Antibody Fv variants against a NifU C-terminal domain protein

The target is a bacterial NIF system FeS cluster assembly NifU C-terminal domain-containing protein.

Target sequence: MSEAEKMIRVIIDTEIKPALAMDGGDIEFIKFEEGKVFVRLQGACKGCPGARMTLKMGVERRLREKIPEVTEVVAVA

Starting Fv, with heavy (HC) and light (LC) chains each numbered sequentially: VH: EVQLVESGGGLVQPGGSLRLSCAASGFTFSDTKMNWVRQAPGKGLEWVSWILWDGSIIYYADSVKGRFTISRDNAKNSLSLQMNSLRDEDTAVYYCARAQRILLDISMDVWGQGTTVTVSS VL: DIQMTQSPSSVSASVGDRVTITCRASQGINDFLAWYQQKPGKAPKFLIYAADYLESGVPSRFSGSGSGTDFTLTISSLQPEDFATYYCLQVGQFPFTFGGGTKVEIK

Computed backbone of the complex, before any changes:
């Protein structure tokens, strides 16, 4: 497990998941490959149109700021 | 132009009730998280309540729990605050405020101009 | 609840001065910290979110820093229009809590 992947997991678990939980949502880390962070959106975020794009812009921005190896966040089913 | 307009403030006696409204325009109201924030005369800001875009999750400050009820009507683009059992310390300007559209952004980016509630004999 | 301790309560400074305002959270809030500017008789104006991201249209002389418990708002060169009271707001957990405010006065 790369240093980048370890840091991605920590940021997701300590910063992103708690913030999403306030809205009744959740996120699961799937994998980190070739600069891409694969995640799955979960939970009861029914009134969140464009959640994938908004989460990508918010989550991706935070990860790229702290982790130079990250180029993109991709939501999977 | 994104806009929030509060109304329903006024003078009320202790123990009375008042209903505040907030009319939203210029954005998709049903995609947003909404807040009430108040400011007593000469004092700082105090967060009062928060409601999710579909109304399914609600939080209150301890100072208002059991007395205030936040609600929203997404068909009418309106936010409400029902205030019961009012006390002198509820005297304040009441603001409604929108949280930004980004899921992780729970900061209040757009505010109304406020409506004044005065609780006094 | 998370208590936000904001300091100083007021500062008097000259045009062109660097002004620094701090907020300390009683518990860790990661970067879930916003800054607001409020002028008398007006609603608060959103300045900074996520501790250090500048809202669109906010002058670049404003900056934020910090993570965890200690946060700073800096005005690099104070301007006459920066007369206001500044508040931090934590949004890391409910209930949301504001700092007590810092009144910035031009000397």
């Amino acid at each position: 497990m790369s240093e980048a992947e370890k840091m991605i997991r920590v940021i997701i678990d300590t910063e992103i998941k708690p913030a999403l939980a306030m809205d009744g949502g959740d996120i699961e880390f799937i994998k980190f490959e070739e600069g891409k962070v694969f995640v799955r959106l979960q939970g009861a975020c029914k009134g969140c149109p464009g959640a994938r794009m908004t989460l990508k812009m918010g989550v991706e921005r935070r990860l790229r700021e702290k982790i130079p190896e990250v180029t993109e966040v991709v939501a999977v089913a | 132009e994104v806009q929030l307009v509060e109304s329903g403030g006024g003078l009320v006696q202790p123990g009375g009730s008042l209903r505040l409204s907030c009319a939203a325009s210029g954005f998709t109201f049903s995609d947003t998280k909404m807040n009430w924030v108040r400011q007593a005369p000469g004092k700082g800001l105090e967060w009062v309540s928060w409601i999710l875009w579909d109304g399914s999750i609600i939080y209150y400050a301890d100072s208002v729990k059991g007395r205030f009820t936040i609600s929203r009507d997404n068909a009418k683009n309106s936010l409400s605050l029902q205030m019961n059992s009012l006390r002198d310390e509820d005297t304040a300007v009441y603001y409604c405020a929108r949280a930004q559209r980004i899921l992780l952004d729970i900061s209040m980016d757009v505010w109304g101009q406020g409506t004044t509630v005065t609780v006094s004999s | 609840d998370i208590q936000m301790t904001q300091s100083p309560s007021s500062v008097s400074a000259s045009v062109g001065d660097r002004v620094t305002i701090t907020c300390r959270a009683s518990q860790g809030i990661n970067d879930f910290l916003a800054w607001y500017q409020q002028k008398p008789g007006k609603a608060p104006k959103f300045l900074i979110y996520a501790a250090d991201y500048l809202e669109s249209g906010v002058p670049s002389r404003f900056s934020g820093s910090g993570s965890g418990t200690d946060f700073t708002l800096t005005i690099s060169s104070l301007q006459p229009e920066d007369f206001a009271t500044y508040y931090c707001l934590q949004v890391g957990q409910f209930p949301f809590t504001f700092g007590g405010g810092t009144k910035v006065e031009i000397k």

All structures and effects here are computed rather than measured, and come from comparing how favorably each predicted interface is rated.

1. HC L103R/LC F32L replaces a leucine lying against target Thr54 and Leu55 and a phenylalanine covering target Glu15 and Ala19. Predicted binding is greatly reduced relative to the starting Fv, which remains the parent. The complex cannot be modelled reliably, so the new contacts are unknown, though lost hydrophobic packing at either site could be responsible.

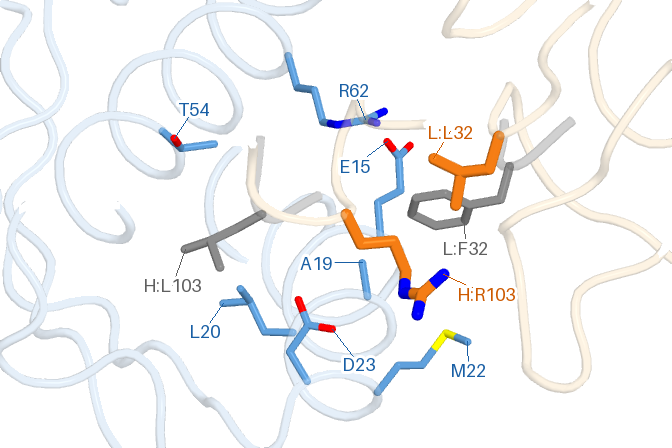
HC L103R/LC F32L near target Glu15, Ala19 and Thr54, with old side chains gray, new ones orange and target residues blue. The close-ups each come from a single predicted structure, whose polar contacts are dashed; the text counts only contacts that most of the models share.

2. LC N30F changes a CDR-L1 asparagine that touches target Glu15 and hydrogen-bonds to the Thr14 backbone. Predicted binding is improved, and this candidate becomes the parent. The ring gives up the hydrogen bond but rests on Glu15, while HC Leu104 gains contact with target Gly58. A broad nonpolar face probably suits this helix surface better than a small amide.

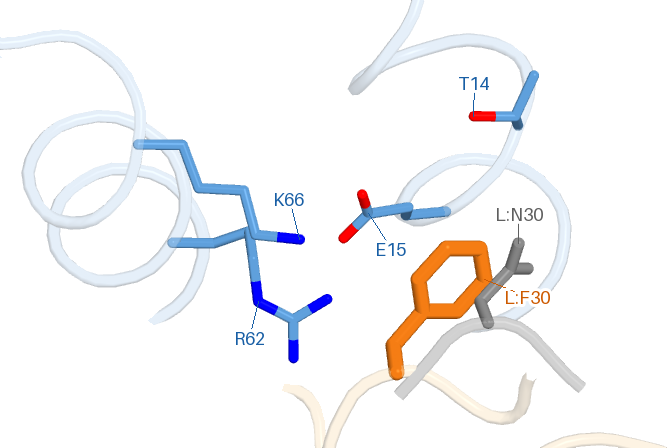
LC N30F with target Thr14, Glu15, Arg62 and Lys66.

3. LC F96A removes a CDR-L3 ring that sits against target Met22. The result is sharply reduced predicted binding. Alanine makes no lasting contact, which likely leaves the hydrophobic methionine poorly covered.

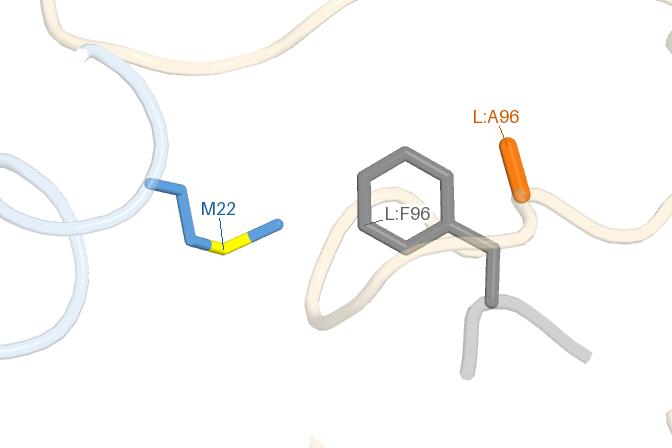
LC F96A with target Met22.

4. LC V91W/G92V enlarges two CDR-L3 residues that only graze target Met22. Predicted binding is reduced. Both replacements stay marginal, with the tryptophan also brushing target Arg62, and LC Phe96 loses its contact with Met22. The added bulk may disturb the loop without burying useful surface.

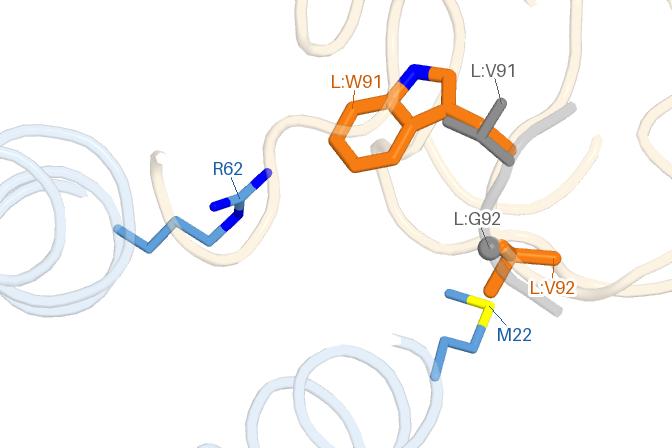
LC V91W/G92V with target Met22 and Arg62.

5. LC F32W expands the CDR-L1 ring resting on target Ala19. This candidate has reduced predicted binding. Tryptophan keeps Ala19 and also reaches target Arg62, so the contacts do not explain the loss.

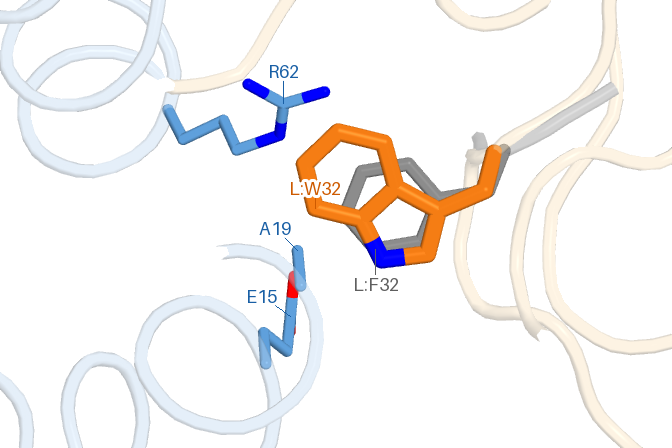
LC F32W with target Glu15, Ala19 and Arg62.

6. HC I57Y/LC A50G alters a CDR-H2 isoleucine lying against target Asp23 and a CDR-L2 alanine just within reach of target Arg61. Predicted binding is strongly reduced. The tyrosine meets target Gly24 instead, the glycine has no stable partner, and LC Phe96 comes away from target Met22. Weaker packing around Met22 and Asp23 is a plausible cause, but neither change is tested alone.

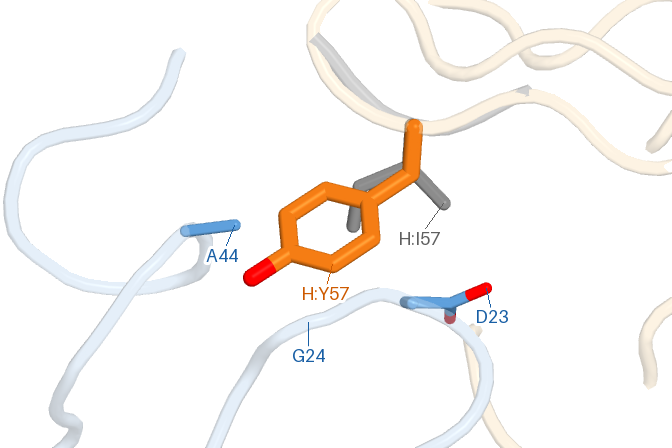
HC I57Y with target Asp23, Gly24 and Ala44, the parent overlaid on the new pose.

7. HC L104V/LC F96M changes the CDR-H3 leucine nestled among target Ile16, Gly58, Val59 and Arg62, along with the ring on target Met22. Together they reduce predicted binding. Valine touches target Ala19, Leu20 and Gly58 but loses the leucine's other partners, and LC Met96 makes no consistent contact. Either a shallower fit between the target helices or the missing ring could account for this.

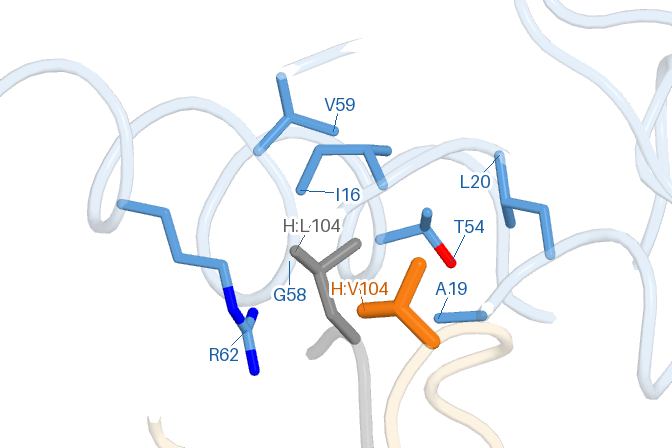
HC L104V among target Ile16, Ala19, Leu20, Gly58, Val59 and Arg62.

8. HC D31G removes a CDR-H1 side chain that skims the target loop from Lys46 to Pro49. Predicted binding is reduced. Glycine retains only a faint contact with Pro49. The aspartate's light contacts may add up, or glycine may make CDR-H1 too flexible.

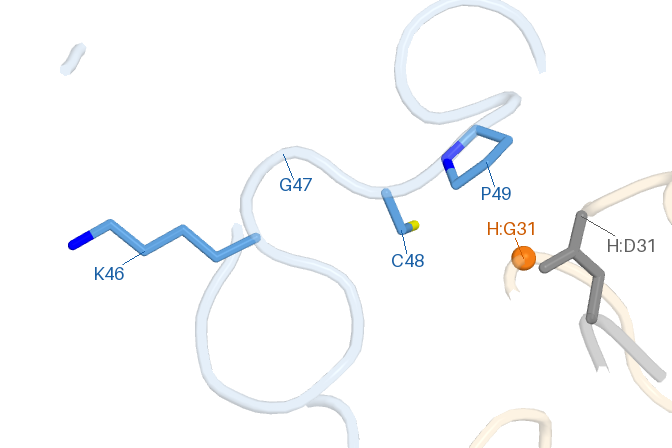
HC D31G with target Lys46, Gly47, Cys48 and Pro49.

9. HC L52Y/LC V91E replaces a CDR-H2 leucine touching target Asp23 and a valine at the edge of target Met22. A large reduction in predicted binding follows. Tyrosine keeps Asp23 and adds target Ala44, while glutamate remains peripheral to Met22. The contacts show no clear cause, although crowding by the ring or a charge beside methionine could be costly.

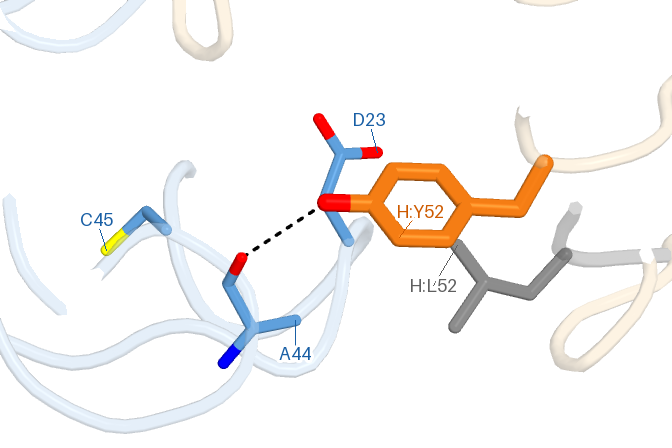
HC L52Y with target Asp23, Ala44 and Cys45.

10. HC R101H exchanges a CDR-H3 arginine that forms a salt bridge with target Asp23, hydrogen-bonds to the Ala19 backbone and leans on Leu55. Predicted binding is essentially unchanged, and the parent is kept. Histidine only brushes target Met53, but LC Phe32 regains target Glu15 and LC Tyr53 regains a hydrogen bond to target Glu65. These gains may offset the lost interactions.

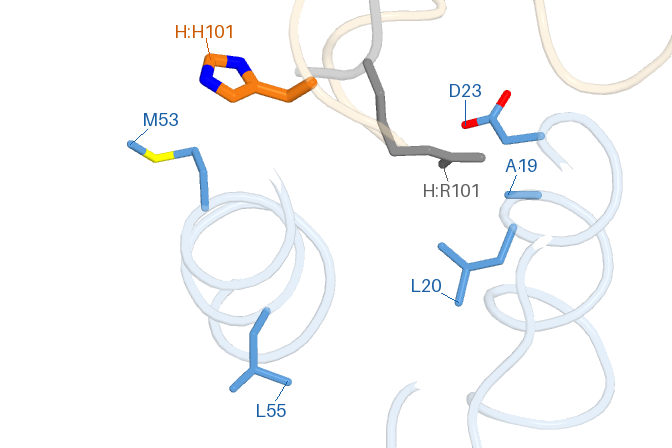
HC R101H with target Ala19, Asp23, Met53 and Leu55.

11. HC L52I/LC G92Q changes the leucine against target Asp23 and the glycine that grazes target Met22. The pair improves predicted binding, and both changes pass into the parent. Each new residue has much the same contact as before, while LC Phe32 picks up target Glu15 and LC Asp31 loses a salt bridge to target Arg61. The contacts offer no clear explanation, and neither change can be credited alone.

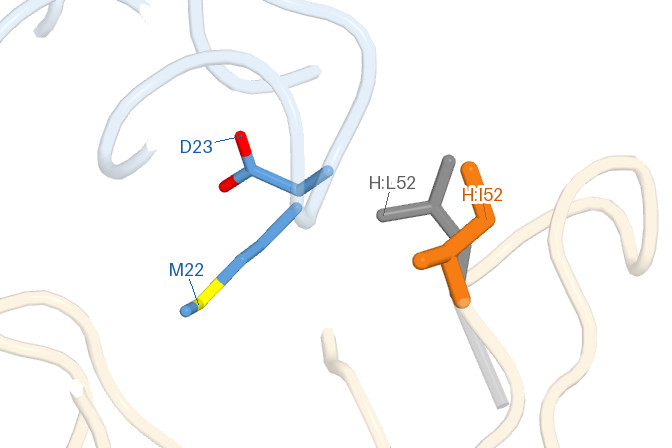
HC L52I with target Met22 and Asp23.

12. LC F96R puts arginine in place of the ring on target Met22. Predicted binding is greatly reduced. Arginine hardly engages the methionine, and HC Leu104 loses target Arg62. As with alanine here, the likely cost is the loss of an aromatic face for Met22.

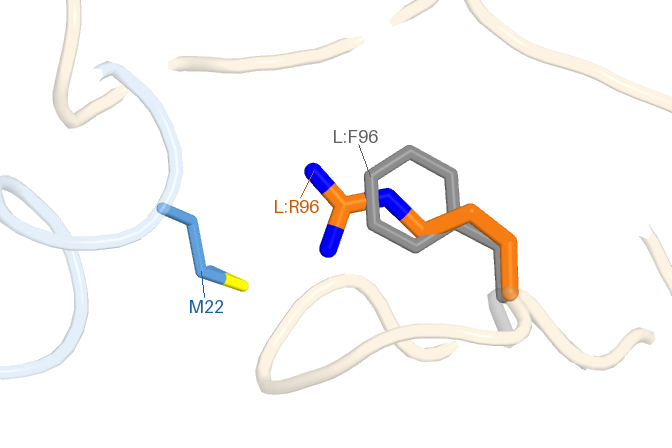
LC F96R with target Met22, the parent overlaid on the new pose.

13. HC R101G/LC Q93W removes the arginine contacting target Ala19, Leu20 and Asp23, and enlarges a CDR-L3 glutamine on the fringe of target Met22. Predicted binding is reduced. Tryptophan settles against target Ala21 and Met22, but glycine makes only glancing contacts and HC Leu104 loses target Ile16 and Val59. Since histidine is tolerated at HC 101, a loosened CDR-H3 seems likelier than lost charge, though the tryptophan may also contribute.

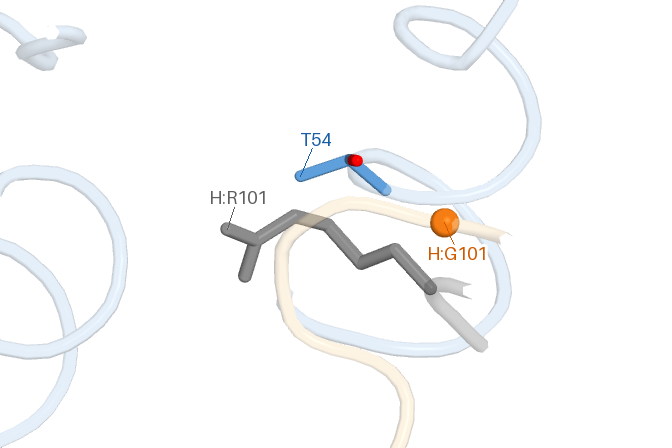
HC R101G with target Thr54, the parent overlaid on the new pose.

14. HC I52N/I102E replaces one isoleucine touching target Asp23 and another, in CDR-H3, with no persistent contact. Predicted binding is improved, making this candidate the parent. The asparagine has no regular partner, but the glutamate lies against target Met57. HC Tyr59 gains a hydrogen bond to the target Met22 backbone, and HC Asp31 and Leu103 gain target Pro49 and Leu20, respectively. The heavy-chain loops may seat better overall, through either change or both.

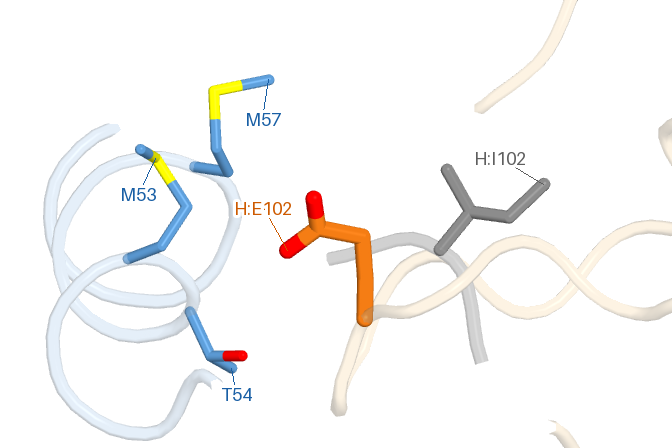
HC I102E with target Met53, Thr54 and Met57.

15. LC Y53R/Q92F changes a CDR-L2 tyrosine that rests on target Arg61 and hydrogen-bonds to Glu65, plus the glutamine bordering target Met22. This candidate shows much reduced predicted binding. The new arginine forms a salt bridge with Glu65 but sits near the positive Arg61, and phenylalanine only skims target Thr14 and Met22. The contacts just gained by HC Asp31, Tyr59 and Leu103 disappear. Charge repulsion may contribute, although the two changes are not separated.

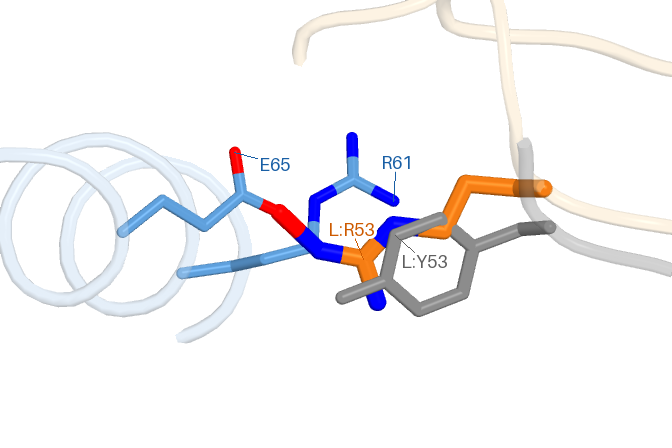
LC Y53R with target Arg61 and Glu65.

16. HC L103Y/LC D31S replaces a leucine contacting target Leu20, Cys45 and Thr54, and an aspartate that pairs with target Arg61 and Arg62 while lying near Glu15 and Glu65. Predicted binding is sharply reduced. Neither new residue holds a contact. Tyrosine may be too large for the leucine's niche, and neutral serine cannot replace the salt bridges.

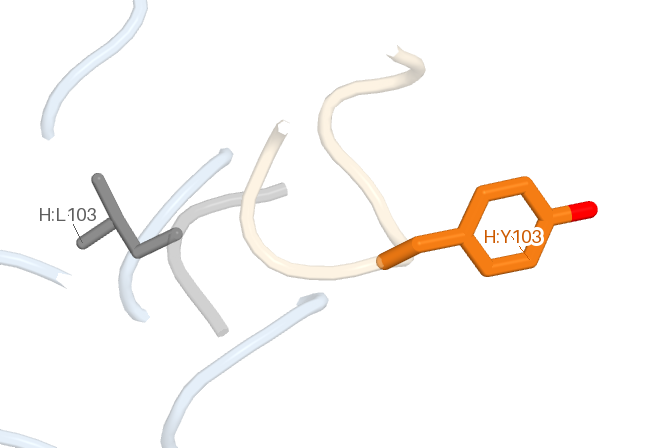
HC L103Y, the parent overlaid on the new pose, with no target residue close enough to draw.

Candidate 14 is the best overall. It carries HC L52N/I102E and LC N30F/G92Q relative to the starting Fv, with greatly improved predicted binding and a confidently modelled interface.

Final sequence: VH: EVQLVESGGGLVQPGGSLRLSCAASGFTFSDTKMNWVRQAPGKGLEWVSWINWDGSIIYYADSVKGRFTISRDNAKNSLSLQMNSLRDEDTAVYYCARAQRELLDISMDVWGQGTTVTVSS VL: DIQMTQSPSSVSASVGDRVTITCRASQGIFDFLAWYQQKPGKAPKFLIYAADYLESGVPSRFSGSGSGTDFTLTISSLQPEDFATYYCLQVQQFPFTFGGGTKVEIK

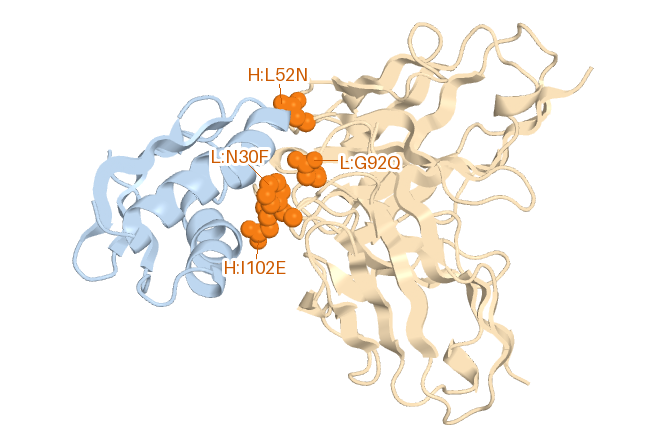
The final complex, with the target pale blue, the binder pale orange and side chains that differ from the start as orange spheres.

The predictions favor a hydrophobic center in CDR-H3, with HC Leu104 between the target helices bearing Ile16 and Val59, and HC Leu103 against target Leu20, Cys45 and Thr54. They also favor phenylalanine at LC 30 and 32, along target Thr14, Glu15 and Ala19. LC Phe94 covers target Met22 in the final model. LC Phe96 does not retain that contact there, but every candidate replacing it fares worse.

Around this center, the best model matches the target's charges. HC Lys33 pairs with target Asp23, HC Asp105 and LC Asp31 pair with target Arg61 and Arg62, and neutral LC Tyr53 spans target Arg61 and Glu65. HC Asp31 and Trp53 meet the target loop around Cys48 and Pro49, and polar HC Asn52 and Glu102 are favored as a pair.

The predictions argue against tryptophan at LC 32 and glycine at HC 31. Less certainly, because the evidence comes from paired changes, they disfavor replacing either CDR-H3 leucine, tyrosine at HC 52 or 57, glycine at HC 101, bulk or charge at LC 91, a positive charge at LC 53 and loss of the acid at LC 31.